Supplementary Note: Sequence variants of a 93-residue minibinder against calmodulin from Ectocarpus

Target sequence (calmodulin, possibly one domain of the full protein): MSLSQEEIDACQEAFREVDVGRRGNINVWELRIVLQELGQNPTDKEFFEVVSTVDREMKGLIDFTSFLKIVASQKSVRSIWSGDSGDLVDAFVACGGNPDETGSADVDKIVKIVKTDFGLDVDIEAIIDTLDVDGAGQLGFAQFKEMLTAS
Starting binder sequence: SSSLLYVLFAGAFLYVIRNNGTEEEISEIVKSLLENFSESERNEVYEAIVKFVPEPSRRPAKYALKSIEDAGKRGDWALAKRYSKVVLEFINQ

Backbone model:
């Protein structure tokens, strides 16, 4: 998953705003502030899971490149389908499923909606391939939900 | 002797974490840790504590322990206590 130039520019501005000393890095609580300003709000546990992955030496300092990796990881989960279960069911129905979560979503409709109707620059076919292991071209609600919430 | 000292401090810190230690209790153990150990020695204490965390979560738990220390260096004991609860979450999963 990658960020657009506009998103990178927004991240750069947010990072510079908290990096008041122009050190080229931010500490752990500054990172939390910047993520909140960008509309991301991981739990404390989720936050430490993510930050410990990019700060391998545990220096407590996050440079801009590592910050972008954190933002990009959150975007791939949230930018596709952010919302409660009602939003998930509505999306499932749009793809051919039933409102009671029965039936299945059509892979061709999912691709059309993501790429054509919403114009998202996401390799949705790669994600679907991991979930549609038998190649039936159909995702039940559980698989559909996993597609949108996979992390 | 220093190996035993790390284990005793790890036990004391873990006890405070497991018993929902107050800000004062957390501040006492963190201040003592900073007074008695170098950075590398404190890492040994944290390595001992995270052995009680399931293996996939040991890195994030250690990061949280170091963040408790960093909050303590700034005097932010409310944040230090908040992060100690996260360490407990990792232990109890």

Calmodulin is a calcium-sensing protein that recognizes helical segments in many partner proteins. The structures, contacts and binding effects described in this note were all computed by models, and none was measured at the bench.

The site combined a greasy surface with a charged rim. Val28, Trp29, Phe48 and Val51 of the target supplied hydrophobic surface from its helices, and Met58 added more from a neighboring loop. Around them lay acidic residues (Asp44, Glu49, Asp55, Glu57) and basic ones (Arg32, Lys45, Arg56, Lys59).

The starting binder met this surface with its fourth and fifth helices. On helix 4, the side chain of Arg59 hydrogen-bonded to the backbone of the target's Ser52 and Arg56, Tyr63 reached into the greasy patch and hydrogen-bonded to Asp55, and Ala64 and Ser67 lay against Phe48. On helix 5, Arg82 formed a salt bridge with Asp44, while Tyr83, Val86 and Phe90 covered Phe48 and its surroundings. Each variant below was built on the best sequence found up to that point, called the parent sequence.

1. The first variant carried a single swap, Q93E, in the loop at the binder's C-terminal end. The original Gln93 hydrogen-bonded to the target's Lys45. One would expect the Q93E variant, compared with the parent sequence, to bind the target about as tightly, so the parent was retained. In the model, Glu93 formed a salt bridge with Lys45 but also sat close to the target's Glu49, a like charge. The attraction and the repulsion may roughly have cancelled.

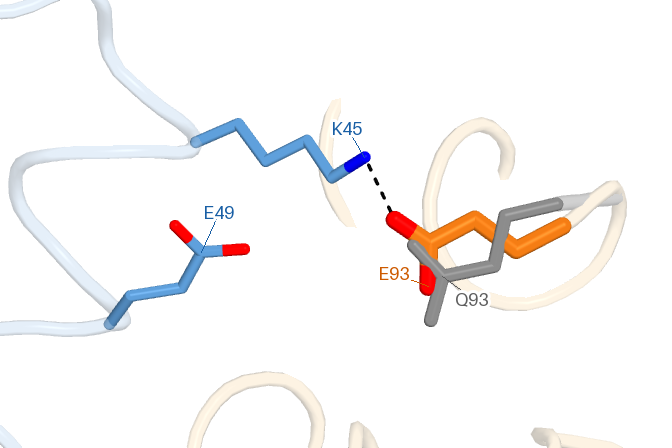
Close-up of Q93E with the target's Lys45 and Glu49; the old side chain is gray, the new one orange and the target's residues blue. In every panel, a dashed line is a polar contact in that particular model; only those that persist from model to model count as bonds in the text.

2. Two swaps on helix 4 were made together, K66D and R74N. In the parent sequence, Lys66 lay against the target's Met58 and Arg74 against its Trp29. With K66D and R74N in place, the binder was predicted to underperform the parent sequence by a wide margin, and neither swap was kept. The model could not place this variant reliably, so its contacts cannot be read. Both swaps removed a positive charge and shortened a long side chain, which may have weakened the helix's hold, but the pair does not show which one mattered.

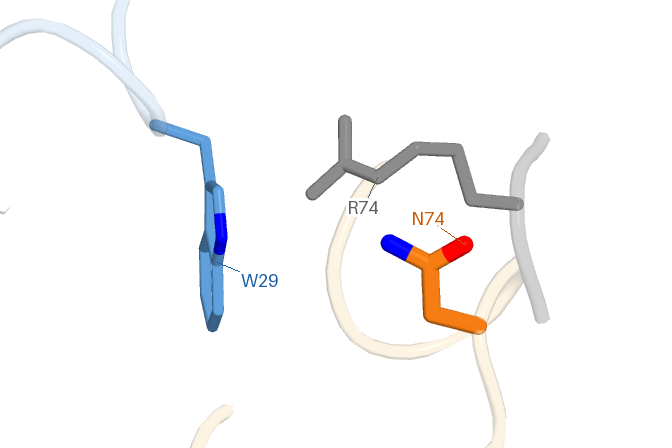
Close-up of R74N with the target's Trp29.

3. The next variant tested A64Q, also on helix 4, where the small Ala64 rested against the target's Phe48. Summary for A64Q: a large predicted setback, leaving the parent sequence unchanged. No dependable pose was obtained. A likely reason is size and polarity, since glutamine is bulkier than alanine and brings a polar group to a place that faced an aromatic ring.

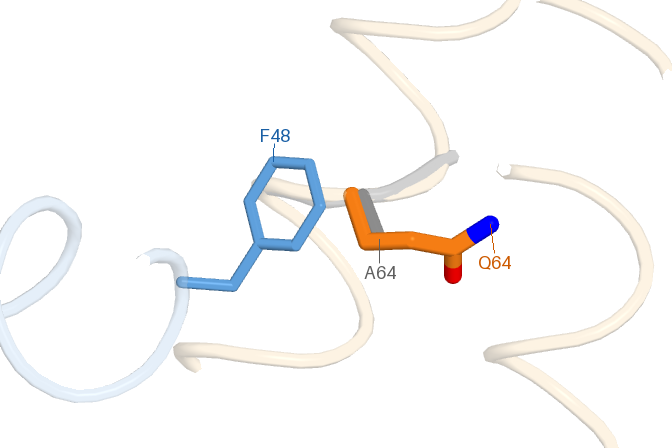
Close-up of A64Q, with the variant laid onto the earlier design's pose, beside the target's Phe48.

4. The swap K62L replaced a charged helix 4 residue with a greasy one. Lys62 had packed against the target's Met58. Basically, K62L was predicted to push binding nowhere, and the parent sequence stood. Leu62 still packed against Met58. The unchanged contact fits the flat result and suggests that the lysine's charge contributed little here.

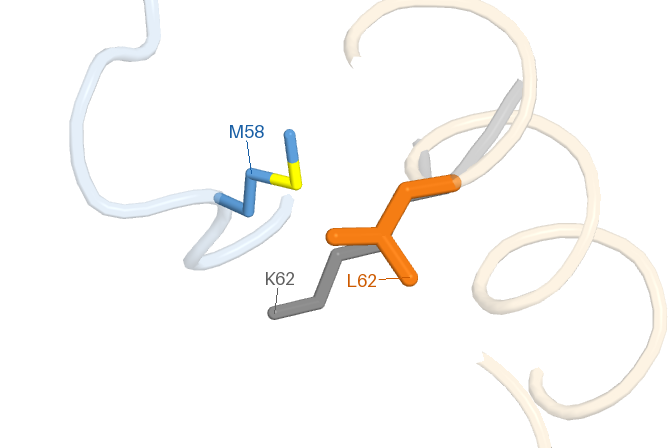
Close-up of K62L with the target's Met58.

5. Two swaps were then made on helix 5, K81Y and Y83W. Lys81 had no steady contact with the target, whereas Tyr83 packed against Phe48. As long as K81Y and Y83W were included, the binder was predicted to outbind the parent sequence, and both swaps were carried forward into a new parent. Trp83 touched the target's Trp29, Arg32 and Asp44 as well as Phe48, while Tyr81 still had no steady contact. Two older contacts disappeared, Arg74 with Trp29 and Val86 with Lys45. The larger aromatic surface of tryptophan probably accounts for the broader contact, although the two swaps were not tested apart.

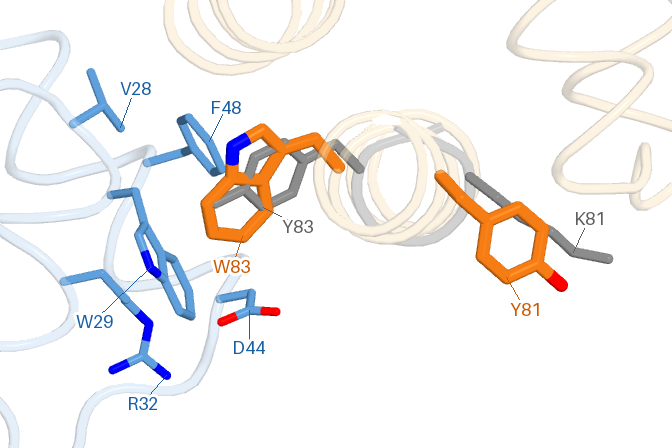
Close-up of Y83W and K81Y with the target's Val28, Trp29, Arg32, Asp44 and Phe48.

6. On this new parent, Q93E was tried again, now paired with L4E on helix 1. Leu4 had no steady contact with the target, and Gln93 hydrogen-bonded to Lys45. One would expect the L4E and Q93E variant, compared with the parent sequence, to bind the target about as tightly, and neither swap was adopted. Glu93 again paired with Lys45 while lying near Glu49, and Glu4 touched nothing steadily. The same mix of attraction and repulsion at position 93 may explain the flat result.

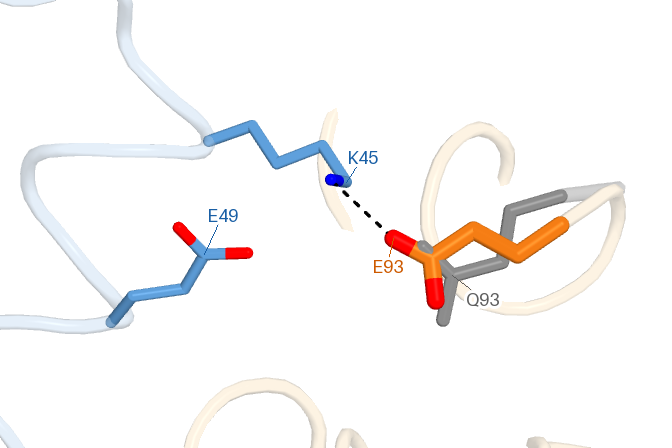
Close-up of Q93E with the target's Lys45 and Glu49.

7. A single swap, S2N, was made near the start of helix 1, where Ser2 had no steady contact with the target. With S2N in place, the binder was predicted to match the parent sequence closely, and the parent was kept. Asn2 made no steady contact either. Exchanging one small polar residue for another away from the interface would be expected to change little.

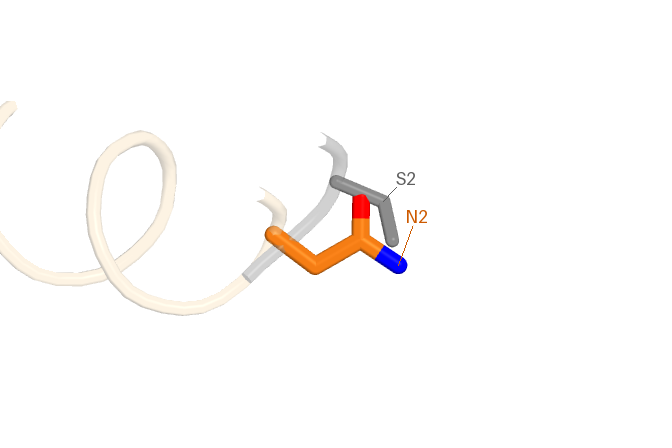
Close-up of S2N, with no target residue near enough to be drawn.

8. This variant joined K66T on helix 4 to F90S on helix 5. Lys66 packed against the target's Met58, and Phe90 covered Lys45, Phe48 and Glu49. Summary for K66T and F90S: a large predicted setback, so the parent sequence remained in use. The model settled on no reliable arrangement. Replacing a large aromatic ring with a small polar serine probably cost greasy contact, but K66T changed at the same time and its share is unknown.

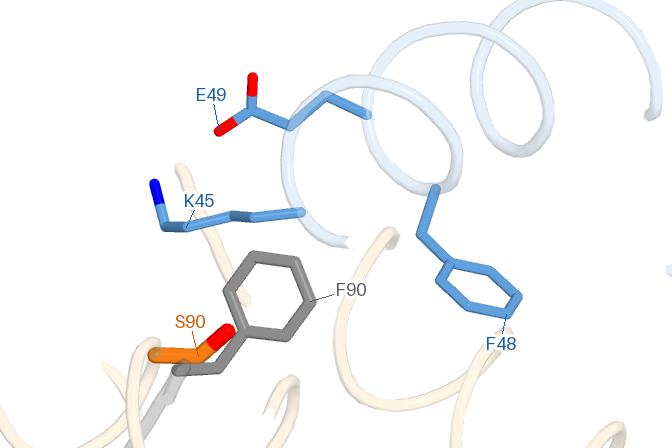
Close-up of F90S with the target's Lys45, Phe48 and Glu49.

9. The swap Y63F removed only a hydroxyl group from the binder. Tyr63, in the middle of helix 4, packed against Val28, Phe48, Val51, Ser52, Asp55 and Met58 of the target and hydrogen-bonded to Asp55. Basically, Y63F was predicted to push binding sharply downward, and the tyrosine was retained. Phe63 kept all of the packing partners but lost the hydrogen bond, and the modelled pose shifted. The missing polar link to Asp55 is the likeliest reason, since the ring itself was preserved.

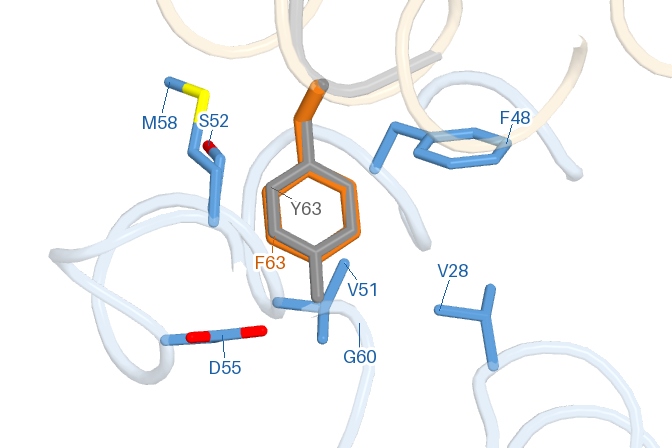
Close-up of Y63F with the target's Val28, Phe48, Val51, Ser52, Asp55, Met58 and Gly60.

10. Two neighboring positions on helix 4 were changed together, R59L and K62V. The side chain of Arg59 hydrogen-bonded to the backbone of the target's Ser52 and Arg56 and packed against Arg56 and Met58, while Lys62 packed against Met58. As long as R59L and K62V were included, the binder was predicted to underperform the parent sequence badly, and neither was kept. The pose was too uncertain to yield contacts. Leucine cannot make the arginine's hydrogen bonds, which may have been decisive, although valine at position 62 was not tested alone.

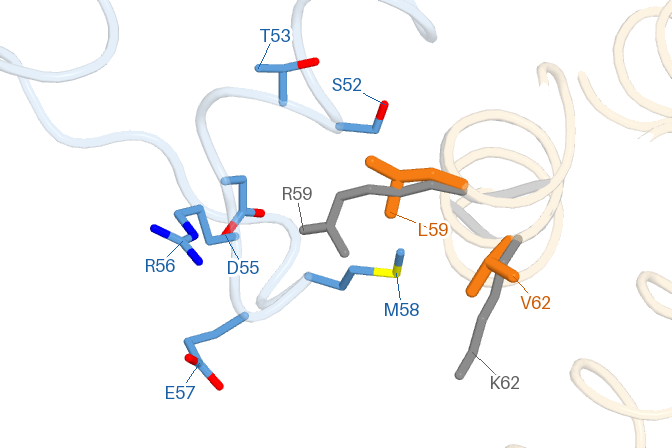
Close-up of R59L and K62V, with the variant laid onto the earlier design's pose, beside the target's Ser52, Thr53, Asp55, Arg56, Glu57 and Met58.

11. The next variant combined S40E on helix 3 with W83F on helix 5. Ser40 had no steady contact, whereas Trp83 packed against the target's Trp29, Arg32, Asp44 and Phe48. One would expect the S40E and W83F variant, compared with the parent sequence, to bind the target more weakly, and the parent was left as it was. The pose shifted, and Phe83 touched only Val28 and Phe48, while Glu40 remained without steady contact. The smaller ring of phenylalanine may explain the narrower footprint, though S40E was not separated from it.

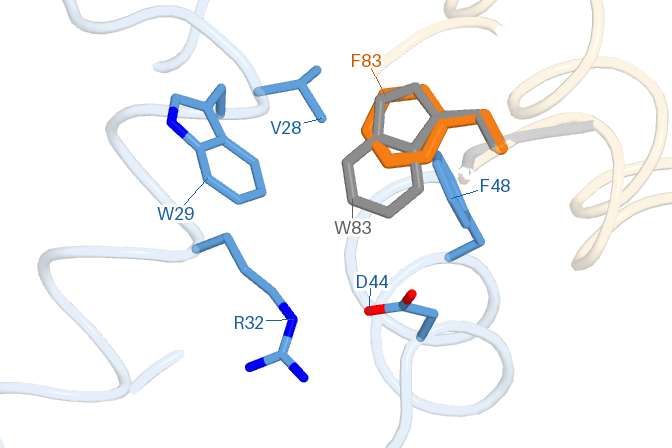
Close-up of W83F with the target's Val28, Trp29, Arg32, Asp44 and Phe48.

12. Here K62D on helix 4 was paired with W83K on helix 5. Lys62 packed against Met58, and Trp83 spanned Trp29, Arg32, Asp44 and Phe48 of the target. With K62D and W83K in place, the binder was predicted to underperform the parent sequence heavily, and both swaps were dropped. No contacts could be assigned with confidence. Losing the aromatic surface at position 83 is a plausible cause, but the charge reversal at position 62 may also have contributed.

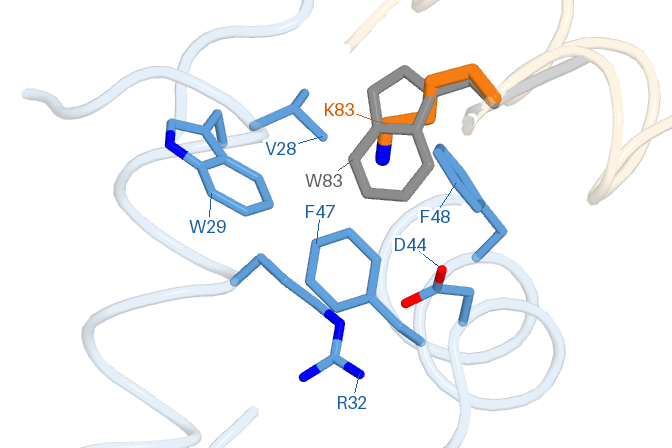
Close-up of W83K, with the variant laid onto the earlier design's pose, beside the target's Val28, Trp29, Arg32, Asp44, Phe47 and Phe48.

13. This variant placed a large ring at one position and a smaller one at another, through A64W and W83F. Ala64 packed against the target's Phe48, and Trp83 against Trp29, Arg32, Asp44 and Phe48. Summary for A64W and W83F: a large predicted setback, with the parent sequence carried on unchanged. The binder could not be positioned dependably. Tryptophan is far bulkier than alanine and may not have fitted beside Phe48, although the loss of Trp83 could have added to the damage.

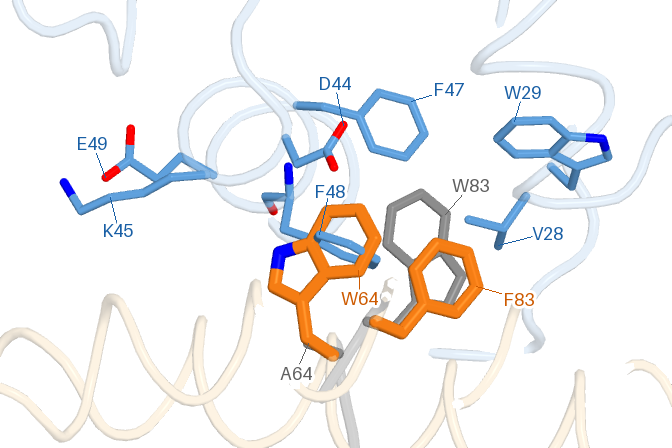
Close-up of W83F and A64W, with the variant laid onto the earlier design's pose, beside the target's Val28, Trp29, Asp44, Lys45, Phe47, Phe48 and Glu49.

14. Two helix 4 swaps followed, K62Y and D70Q. Lys62 packed against the target's Met58, while Asp70 made only slight contact with Gly60. Basically, K62Y and D70Q together were predicted to push binding strongly downward, and neither entered the parent sequence. Yet Tyr62 still packed against Met58, and Gln70 gained contact with Trp29. Arg74 also reached Trp29, and Val86 and Gln93 packed against Lys45, though Gln93 lost its hydrogen bond there. These contacts do not explain so large a drop.

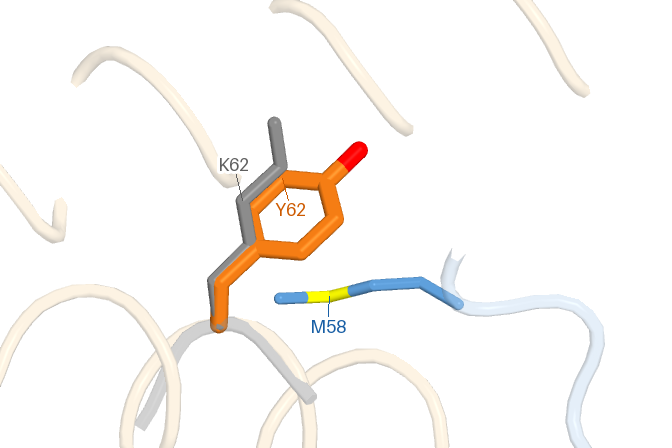
Close-up of K62Y with the target's Met58.

15. Position 62 was then changed alone, by K62N. As before, Lys62 packed against the target's Met58. As long as K62N was included, the binder was predicted to track the parent sequence closely, and the lysine was kept. Asn62 also packed against Met58. A shorter, uncharged side chain evidently sufficed in the model, in keeping with a modest role for the lysine's charge.

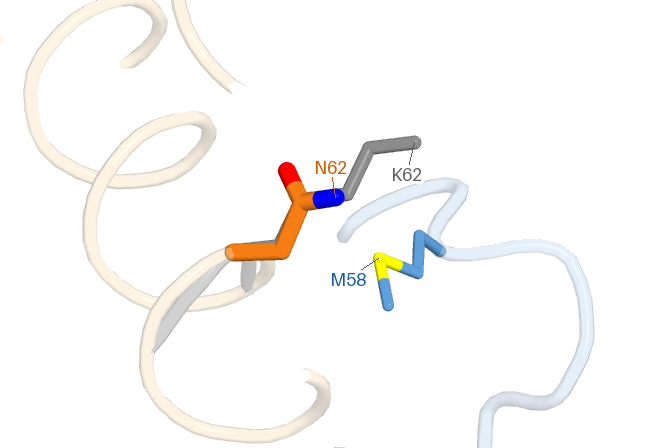
Close-up of K62N with the target's Met58.

16. The pair R59I and K62S changed the same two positions as variant 10. Arg59 supplied side-chain hydrogen bonds to the backbone of Ser52 and Arg56 and packing against Arg56 and Met58, and Lys62 packed against Met58. One would expect the R59I and K62S variant, compared with the parent sequence, to bind the target much more weakly, and the parent was retained. The pose shifted, Ile59 made only faint contact with Ser52 and Met58, and Ser62 still packed against Met58. The loss of arginine's hydrogen bonds is the likelier reason, but serine at position 62 was not tested alone.

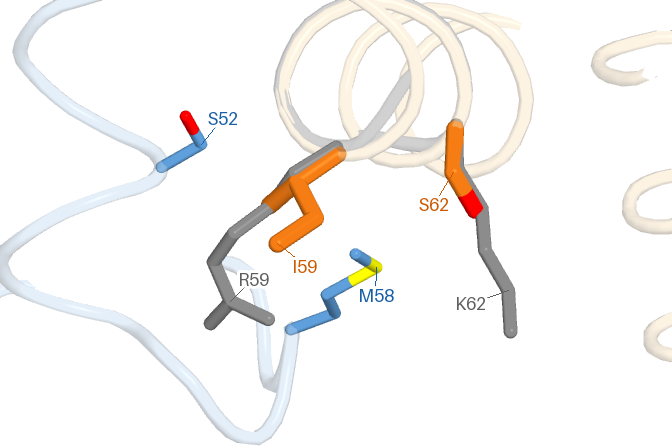
Close-up of R59I and K62S, with the old binder laid onto the new pose, beside the target's Ser52 and Met58.

17. The swap L79I exchanged one greasy helix 5 residue for another of the same size but different branching. Leu79 packed against the target's Trp29. With L79I in place, the binder was predicted to outperform the parent sequence, and the swap was carried forward. Ile79 packed against the same Trp29, and the modelled pose shifted. The contact at this position was unchanged in kind, so it does not explain the gain.

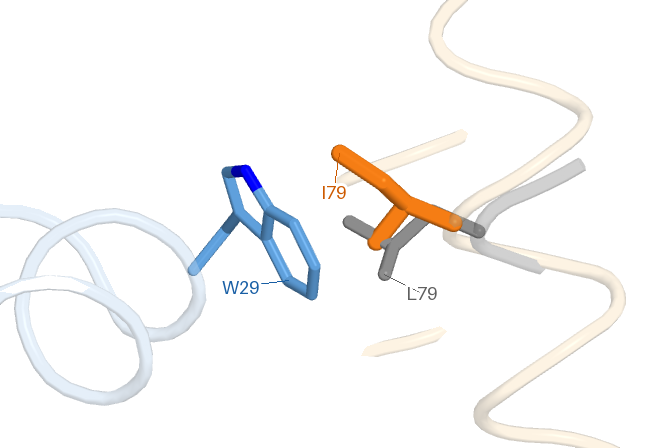
Close-up of L79I with the target's Trp29.

The best sequence overall was therefore the last one, which carried K81Y, Y83W and L79I and was predicted to bind far better than the starting binder.

Final binder sequence: SSSLLYVLFAGAFLYVIRNNGTEEEISEIVKSLLENFSESERNEVYEAIVKFVPEPSRRPAKYALKSIEDAGKRGDWAIAYRWSKVVLEFINQ

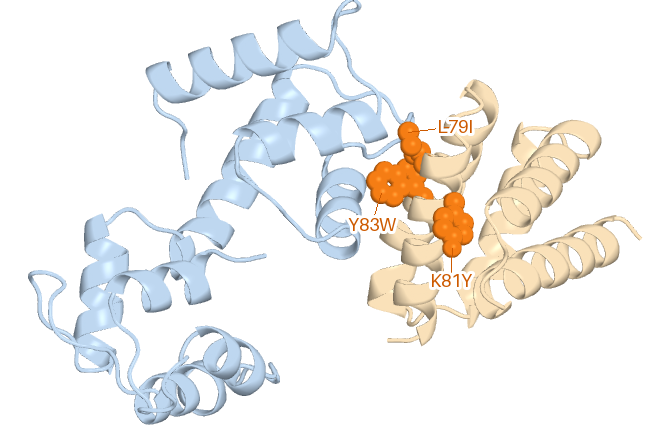
The whole final complex, with the target in pale blue, the binder in pale orange and the side chains that differ from the starting binder shown as orange spheres.

Taken together, the predictions favor a binder that covers the patch around Phe48 and Trp29 with greasy and aromatic side chains and anchors its edges with a few specific polar contacts. Position 63 called for tyrosine: the ring alone was not enough, and the hydrogen bond to Asp55 appeared to matter. Position 59 favored arginine, as both greasy replacements accompanied large losses, albeit alongside changes at position 62.

Position 83 favored a broad aromatic residue. Tryptophan arrived with a gain, while phenylalanine and lysine accompanied losses, always with a second swap present. Position 64 favored a small residue: glutamine alone was costly, and tryptophan failed in company with W83F. Position 79 suited a branched greasy residue against Trp29, with isoleucine preferred over leucine. Phe90 is best left in place, though its replacement was tested only together with K66T, and the evidence on Lys66 and Arg74 is equally entangled.

Other positions offered more freedom. Position 62 accepted lysine, leucine or asparagine against Met58, and position 93 accepted glutamine or glutamate near Lys45. What the predictions advise against is bulk beside Phe48 at position 64, loss of the polar anchors at positions 59 and 63, and a shrunken or charged side chain at position 83.